A Minibinder Against a Bacterial Nucleotidyltransferase Substrate Binding Protein

The starting design is a 66-residue minibinder that lays two helices against a largely helical patch on its target, a bacterial nucleotidyltransferase substrate binding protein of the HI0074 family.

Target sequence: MTEAQLNLTPLQNAIARLDEGLARYRRDTTDDQIRDGLIQRFEFTYEICHKTLKRYLRAISPTPAEYDHMAFADLIRSANEHGLLRGDWPVWRGWREMRGRTSRAYDEVIALEVVMGIPNFLAEARFLSEQLQRRETGRGGEGEGKTHHEPLPGAKS

Starting design: MTPDERQIERYKADVIRLRHQIKVAKAEAGKGSPAGARAAKRLTRKQSETFLAHFDLFEKVIREKQ

The predicted pose of the binder on its target:
């Protein structure tokens, strides 16, 4: 059994940039370029959340191949069962819808609706990052993993 | 919903309503209306204030959950 080392730096960097973009937008909510940049940072952070979540759950799964074809809703439910997310599937369906709408953010109403949802998403992304950090720190700090299929904290079947 | 969550939803609705009003005022300003130009400026400021109130309230809500 090979335990993959999860690199959280891309997720942590994406979150920091999203937070910076939100802070810039607060200083000038009339600037379309700042708003567009903020939306792009949301897009990137959303994709990194999804990729990192999938990589982690694959890495701890006895059947990693299941995650290659797993529907997004089932990925979110699996993440919730492991205690990685505060939002359930209905909440994450909303963020997926918001992510899908960003391709039409040239429409100002859509852009405004997206940016107003970003604080809530940012809070979830931080929660996910903190949960993954604790699990990776615990795995590294112990020097050894359990040889039985004992779940990590917040990982219940 | 908590009262803060209801207020967050009201701020969201206000931002969108103001965007529509700003669009109308800007169209009148484009026709040369000084009243339209003044309204567009005033409504834009109000929308920015509403955005900031929404963000401040949401930060409060997040802090209280931590």
């Amino acid at each position: 059994m090979t335990e993959a080392q999860l690199n959280l730096t891309p997720l942590q960097n994406a979150i920091a940039r999203l937070d910076e973009g939100l802070a810039r937008y607060r200083r000038d909510t009339t600037d379309d370029q700042i708003r567009d940049g903020l939306i792009q940072r949301f897009e990137f952070t959303y994709e990194i959340c999804h990729k990192t979540l999938k990589r982690y759950l694959r890495a701890i799964s006895p059947t990693p191949a299941e995650y290659d074809h797993m529907a997004f809703a089932d990925l979110i439910r699996s993440a919730n069962e492991h205690g990685l997310l505060r939002g359930d599937w209905p909440v994450w369906r909303g963020w997926r819808e918001m992510r899908g709408r960003t391709s039409r953010a040239y429409d100002e109403v859509i852009a405004l609706e997206v940016v107003m949802g970003i604080p809530n998403f940012l809070a979830e992304a931080r929660f996910l990052s903190e949960q993954l950090q604790r699990r990776e720190t615990g795995r590294g700090g112990e020097g050894e993993g359990k040889t039985h299929h004992e779940p990590l904290p917040g990982a219940k079947s | 919903m908590t009262p803060d969550e209801r207020q967050i939803e009201r701020y969201k609705a206000d931002v969108i309503r103001l965007r529509h009003q700003i669009k109308v005022a800007k169209a009148e300003a484009g026709k040369g209306s000084p009243a339209g130009a003044r309204a567009a400026k005033r409504l834009t400021r109000k929308q920015s204030e509403t955005f900031l109130a929404h963000f401040d309230l949401f930060e409060k809500v997040i802090r209280e959950k931590q």

On the binder's first helix, Lys12, Val15 and Ile16 cover a hydrophobic surface formed by target Val109, Leu112 and Met116, while Arg19 pairs with target Glu108. The second helix runs from Ser48, hydrogen bonded to target Thr29, to Ile62, resting on target Ala123. Between them, binder Phe51, Phe55 and Phe58 supply aromatic packing, and Asp56 and Glu59 form salt bridges with target Arg26. All structures and outcomes described here are computed predictions, not measurements.

Round 1. The starting design, as the current lead, receives Asp56 to Arg and Phe58 to Asn. The aspartate pairs with target Arg26, and the phenylalanine lies against target Pro119 and Asn120. Under these mutations, the interface is predicted to become far weaker. No reliable binding arrangement emerges. Repulsion between the new arginine and target Arg26 is a plausible cause, but it cannot be separated from the change at position 58.

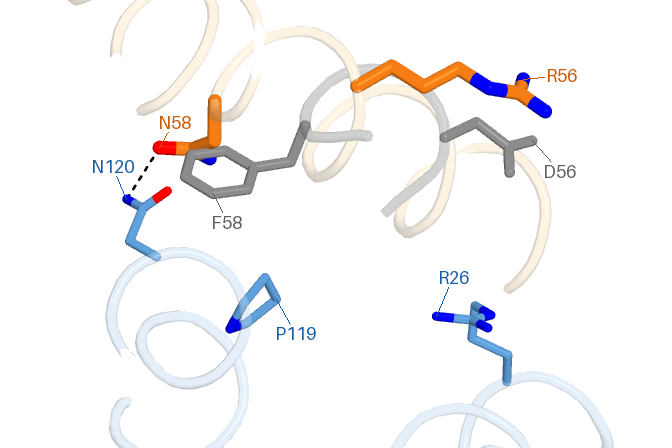
Asp56 to Arg and Phe58 to Asn near target Arg26, Pro119 and Asn120, with old side chains gray, new ones orange and target residues blue. Dashes in these pictures mark polar contacts in a single prediction; the text follows the consensus of the predictions, so the two can differ.

Round 2. Phe51 to Leu replaces a ring that touches target Tyr25, Thr29, Leu112, Val115 and Met116. Applied to the current lead, the mutation is predicted to favor binding strongly, and it is carried forward. Leucine touches only target Thr29 and Met116, so added contact does not explain the gain. The smaller side chain may let the helix settle more comfortably while keeping the site hydrophobic.

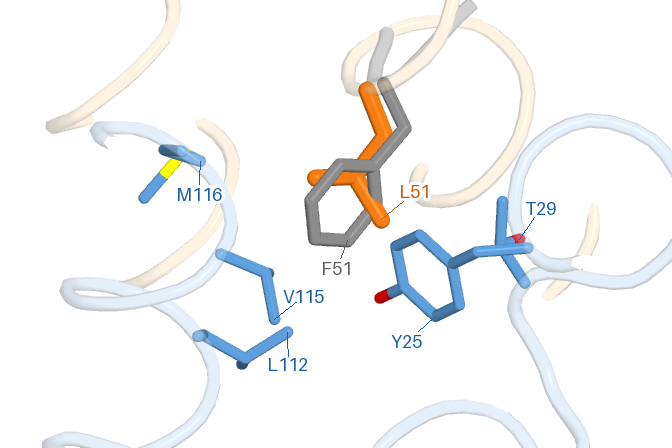
Phe51 to Leu among target Tyr25, Thr29, Leu112, Val115 and Met116.

Round 3. Thr44 to Gln is combined with Leu51 to Gly. The threonine only grazes target Thr30, while the leucine rests on target Thr29 and Met116. The prediction marks this variant as a much worse binder, and it cannot be placed on the target with confidence. Glycine removes the packing side chain and tends to destabilize helices, making it the likelier culprit, although neither mutation is tested alone.

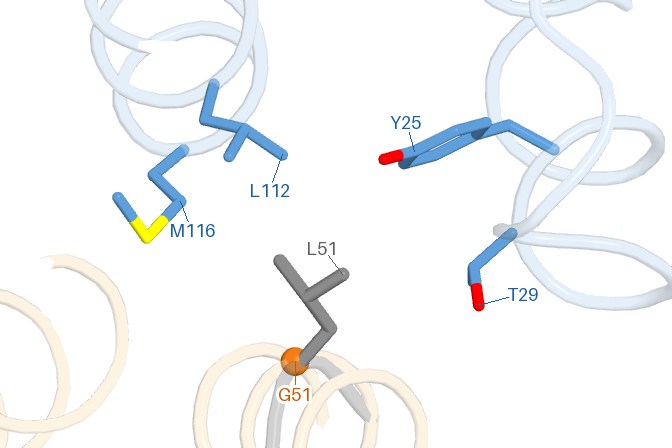
Leu51 to Gly, with the variant laid onto the earlier design's pose, beside target Tyr25, Thr29, Leu112 and Met116.

Round 4. Ser48 to Ala removes the hydroxyl from a residue that hydrogen bonds to Thr29, in a target loop. For this variant, predicted affinity falls sharply relative to the current lead. Alanine makes only glancing contact with that threonine. Since alanine is otherwise well suited to a helix, the loss suggests that the hydrogen bond is an important anchor.

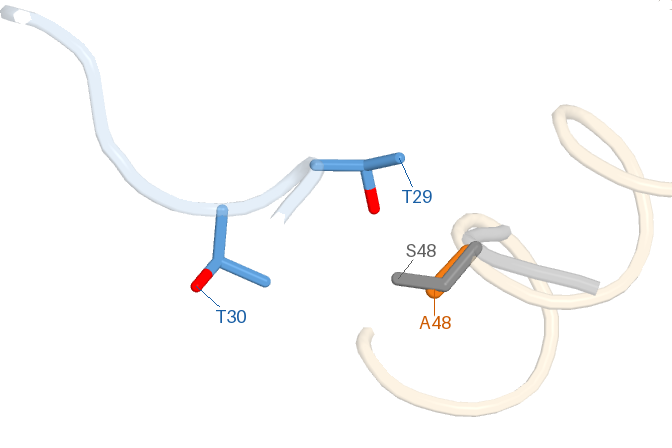
Ser48 to Ala beside target Thr29 and Thr30.

Round 5. Phe55 to Glu puts an acid in place of a ring nestled among target Leu22, Tyr25, Arg26 and Pro119. Compared with the current lead, it produces much looser modelled binding. The binder shifts, and the glutamate pairs with target Arg26, touches Pro119 and makes a backbone hydrogen bond with Asn120. Binder Lys23 and Glu59 gain salt bridges to target Glu108 and Arg86, respectively. However, binder Ser48 and Leu51 lose their hold on target Thr29, binder Leu52 leaves target Arg26, and binder Arg19 approaches the like charge of target Arg35. The new ion pairs apparently cannot make up for the lost packing and anchoring.

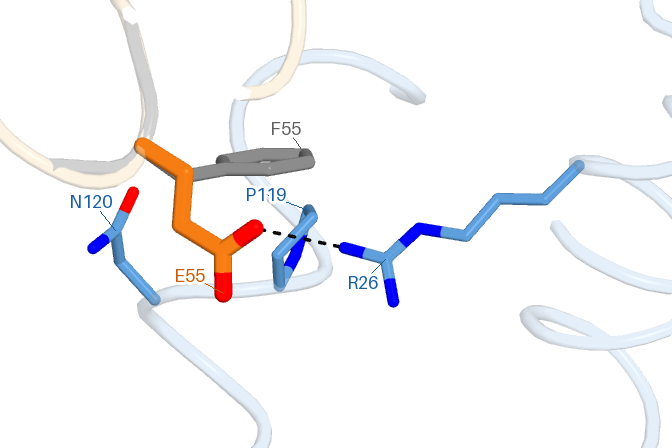
Phe55 to Glu, with the old binder laid onto the new pose, near target Arg26, Pro119 and Asn120.

Round 6. His54 to Glu and Phe55 to Arg alter neighbors that contact, respectively, target Met116 and the target pocket of Leu22, Tyr25, Arg26 and Pro119. The variant is expected to bind far less avidly than the current lead. It has no dependable docked position. Burying charges against nonpolar surface is probably costly, and target Arg26 may also repel the new arginine.

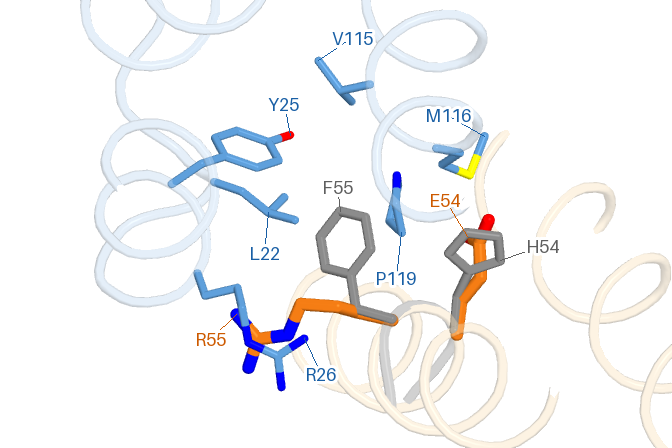
His54 to Glu and Phe55 to Arg, with the variant laid onto the earlier design's pose, near target Leu22, Tyr25, Arg26, Met116 and Pro119.

Round 7. Phe55 to Tyr adds a hydroxyl to the ring that sits against target Leu22, Tyr25, Arg26 and Pro119. Under this mutation, the computed interface becomes neither stronger nor weaker, so phenylalanine stays. Tyrosine keeps those contacts, reaches target Met116 and hydrogen bonds to the backbone of target Val115. The new bond may only repay the cost of stripping water from the hydroxyl.

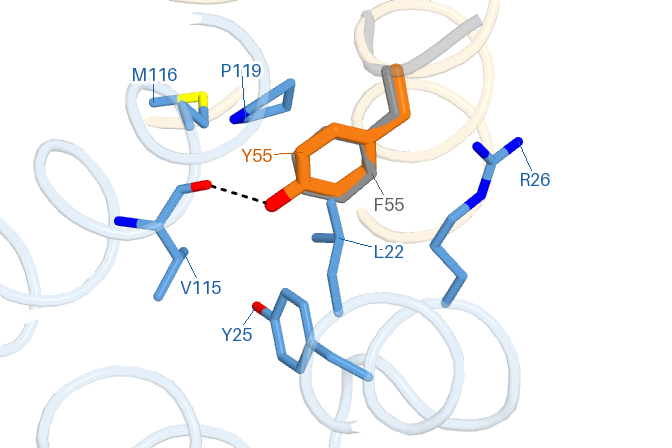
Phe55 to Tyr among target Leu22, Tyr25, Arg26, Val115, Met116 and Pro119.

Round 8. Glu59 to Asp shortens a side chain that, in the current lead, has no persistent contact with the target. The mutation is predicted to be neutral for binding and is not kept. Aspartate does form a salt bridge with target Arg26, but such pairs often add little where water competes for both charges.

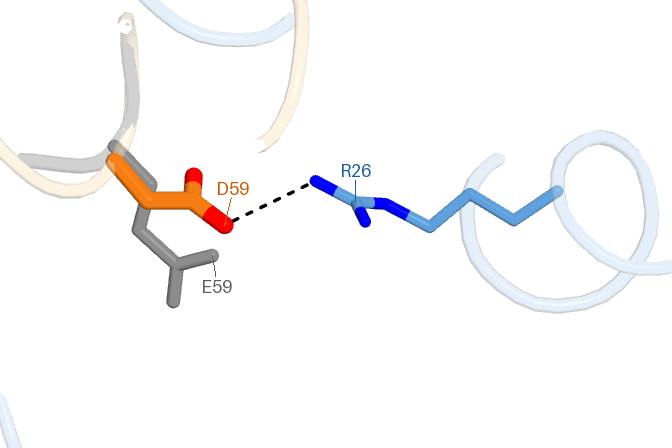
Glu59 to Asp beside target Arg26.

Round 9. His54 to Trp enlarges the residue on target Met116, while Phe55 to Ile replaces the ring on target Leu22, Tyr25, Arg26 and Pro119. By prediction, the result is a far poorer binder. Tryptophan touches target Met116 and Pro119, but isoleucine no longer reaches target Leu22 or Tyr25, and binder Ile16 loses target Val109. A short, branched residue probably underfills the pocket, though tryptophan may share the blame.

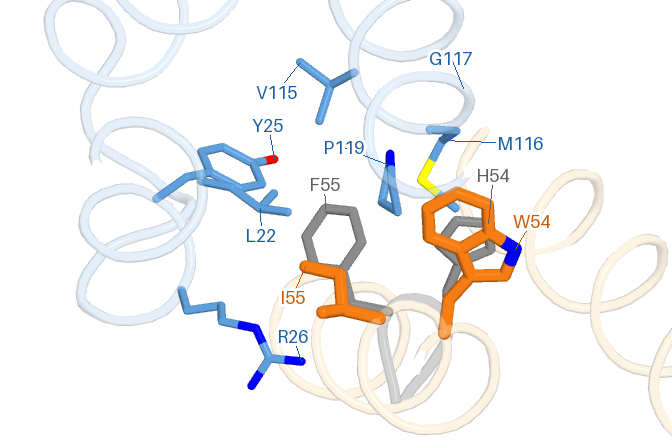
His54 to Trp and Phe55 to Ile near target Leu22, Tyr25, Arg26, Met116 and Pro119.

Round 10. Arg19 to Tyr accompanies Phe55 to Val. The arginine pairs with target Glu108 and lies along Leu112, and the phenylalanine fills the pocket between target Tyr25 and Pro119. Predicted affinity drops steeply relative to the current lead, and no convincing complex forms. Valine is plausibly too small for the pocket, as isoleucine seemed to be, but the tyrosine's contribution is unknown.

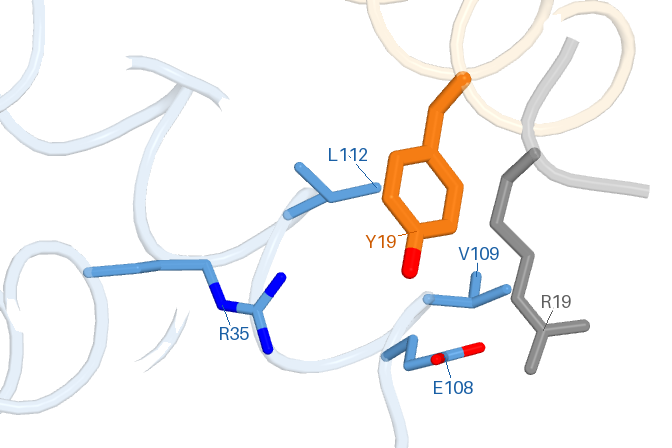
Arg19 to Tyr near target Arg35, Glu108, Val109 and Leu112.

Round 11. Val15 to Glu and Ile16 to Val change the first helix, where Val15 contacts target Leu112 and Met116, and Ile16 contacts target Val109 and Met116. Together they produce far looser predicted binding than the current lead shows. The binder's placement becomes uncertain. A carboxylate facing this hydrophobic surface is the likelier problem, and trimming position 16 may remove further packing.

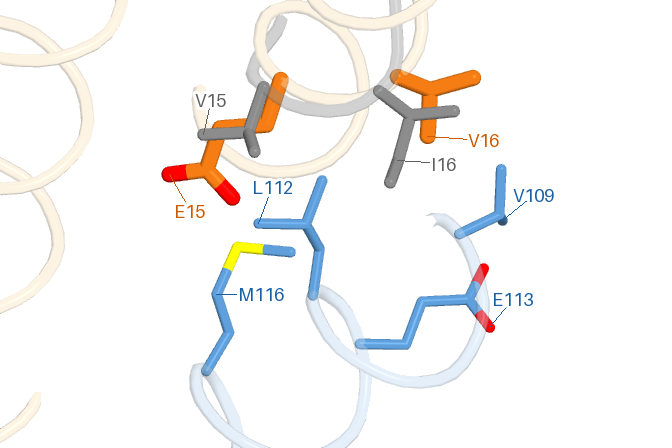
Val15 to Glu and Ile16 to Val, with the variant laid onto the earlier design's pose, beside target Val109, Leu112, Glu113 and Met116.

Round 12. Arg19 to His is paired with Phe58 to Thr. The arginine forms a salt bridge with target Glu108 and touches Leu112, while the phenylalanine now touches only target Asn120. The variant is expected to bind more avidly than the current lead, and both mutations are carried forward. Histidine lies against target Glu108, Val109 and Leu112 without the salt bridge, and threonine meets target Pro119. Binder Phe55 also gains target Val115, and binder Ile62 gains target Asn120. More compact side chains may allow closer seating, but neither mutation can be credited alone.

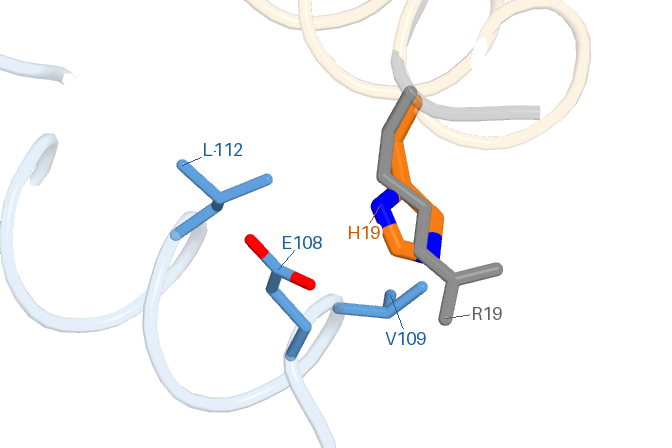
Arg19 to His beside target Glu108, Val109 and Leu112.

Round 13. Leu51 to Tyr places an aromatic ring where leucine contacts target Thr29 and Met116. With this mutation, the interface is predicted to weaken. Tyrosine keeps both contacts, adds target Tyr25 and Leu112, and hydrogen bonds to the latter's backbone. Like phenylalanine, it touches more than leucine yet fares worse, suggesting that a ring crowds this site.

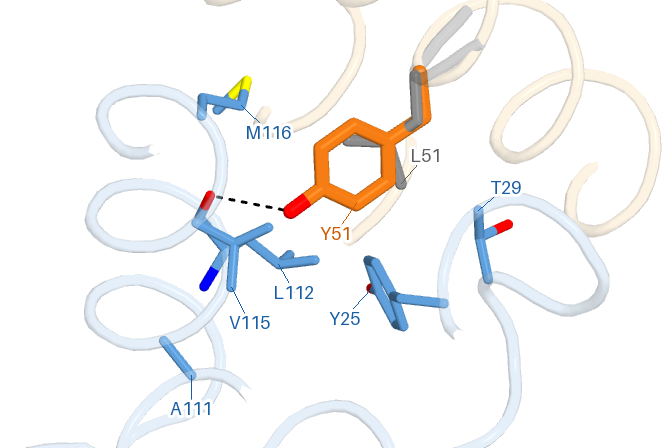
Leu51 to Tyr among target Tyr25, Thr29, Leu112 and Met116.

Round 14. His54 to Phe comes with Glu59 to Asp. The histidine rests on target Met116, and the glutamate just brushes target Leu22. Applied to the current lead, the pair is computed to be neutral for binding and is set aside. Phenylalanine keeps the methionine contact and aspartate pairs with target Arg26, while binder Ile16 loses target Glu113 and binder Phe55 loses target Val115. Small gains and losses may cancel.

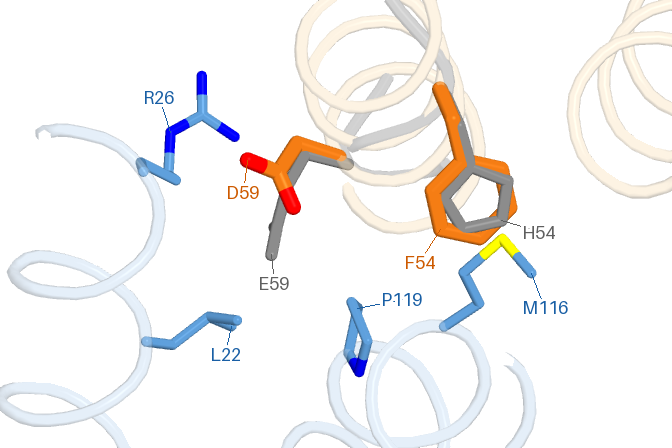
His54 to Phe and Glu59 to Asp near target Leu22, Arg26, Met116 and Pro119.

Round 15. Ser48 to Thr adds a methyl group to the residue that hydrogen bonds with target Thr29. The prediction points to a neutral change, and serine stays. Threonine preserves the bond. Set beside the alanine variant, this supports the hydroxyl as the feature that matters.

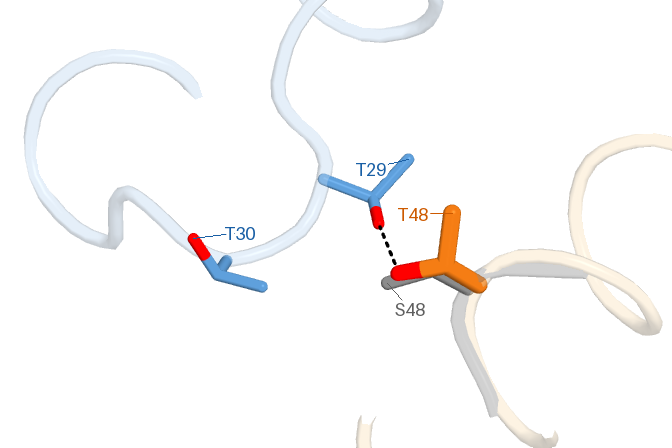
Ser48 to Thr beside target Thr29 and Thr30.

Round 16. Arg17 to Ala truncates a first-helix residue that makes no lasting contact with the target. Predicted affinity stays level, and the current lead is unchanged. Alanine makes no lasting contact either, so this charge appears dispensable for recognizing the target.

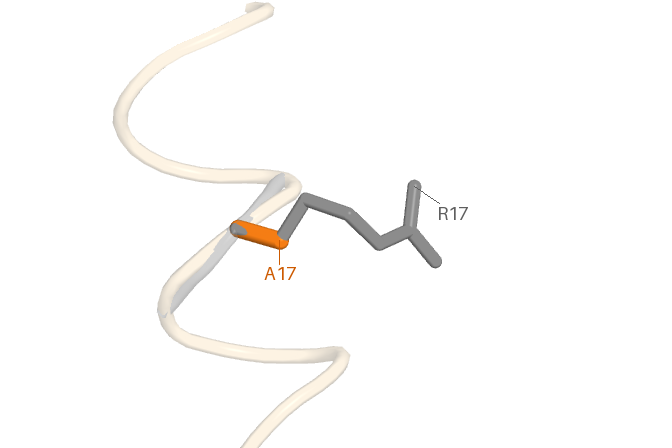
Arg17 to Ala, with no target residue close enough to be drawn.

Round 17. Pro34 to Lys alters a second-helix residue that lies away from the interface. Compared with the current lead, it produces equivalent modelled binding and is not adopted. Lysine also stays clear of the target, which probably explains why so large a chemical change matters so little.

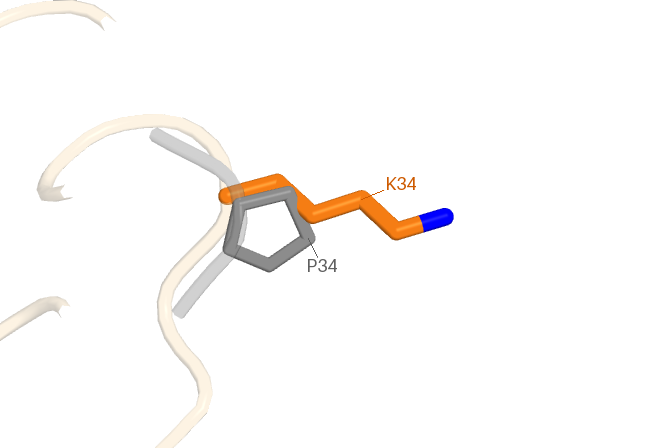
Pro34 to Lys, with no target residue near enough to appear.

Round 18. Asp56 to Met and Thr58 to Ser change the residues that, respectively, pair with target Arg26 and rest on target Pro119. The variant is expected to bind about as well as the current lead, which is retained. Methionine finds no stable partner, serine keeps the proline contact, and binder His54 gains a hydrogen bond to the backbone of target Met116. The salt bridge thus seems expendable, although the new bond may mask its loss.

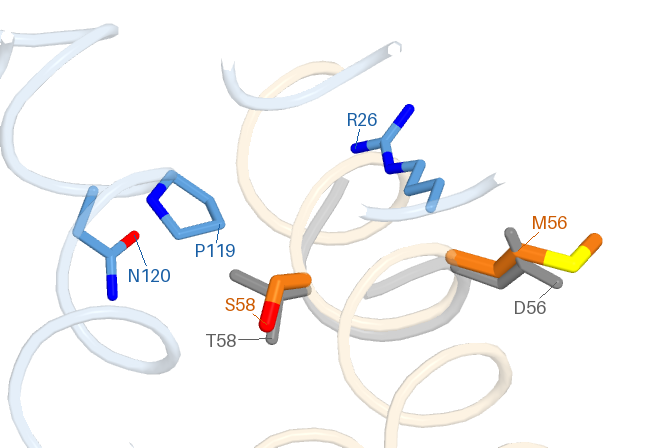
Asp56 to Met and Thr58 to Ser near target Arg26, Pro119 and Asn120.

The best design of the series carries Phe51 to Leu, Arg19 to His and Phe58 to Thr. It is predicted to bind far better than the starting design, and its interface is modelled with confidence.

Final design: MTPDERQIERYKADVIRLHHQIKVAKAEAGKGSPAGARAAKRLTRKQSETLLAHFDLTEKVIREKQ

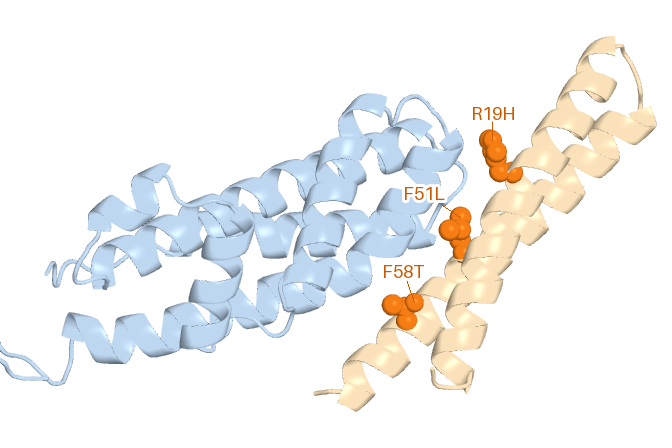
The whole final complex, with the target pale blue, the binder pale orange and the side chains that differ from the start shown as orange spheres.

For this target, the predictions favor an interface built on three positions of the binder's second helix. Position 48 calls for serine or threonine to hydrogen bond with target Thr29. Position 51 does best with leucine, a medium aliphatic side chain, against target Thr29 and Met116. Position 55 calls for phenylalanine or tyrosine to span target Leu22, Tyr25, Arg26 and Pro119. In support, hydrophobic residues at binder positions 15 and 16 cover target Val109, Leu112 and Met116, and binder His19 and Thr58 are favored as a pair.

The predictions disfavor losing the hydroxyl at 48, placing a ring at 51 or putting an acid at 55. On the less direct evidence of double mutations, they also argue against glycine at 51, arginine or short branched residues at 55, an acid at 15 and a positive charge at 56. Extra salt bridges to target Arg26 bring no predicted gain, so side chains sized to fit the target's nonpolar surfaces are the better priority.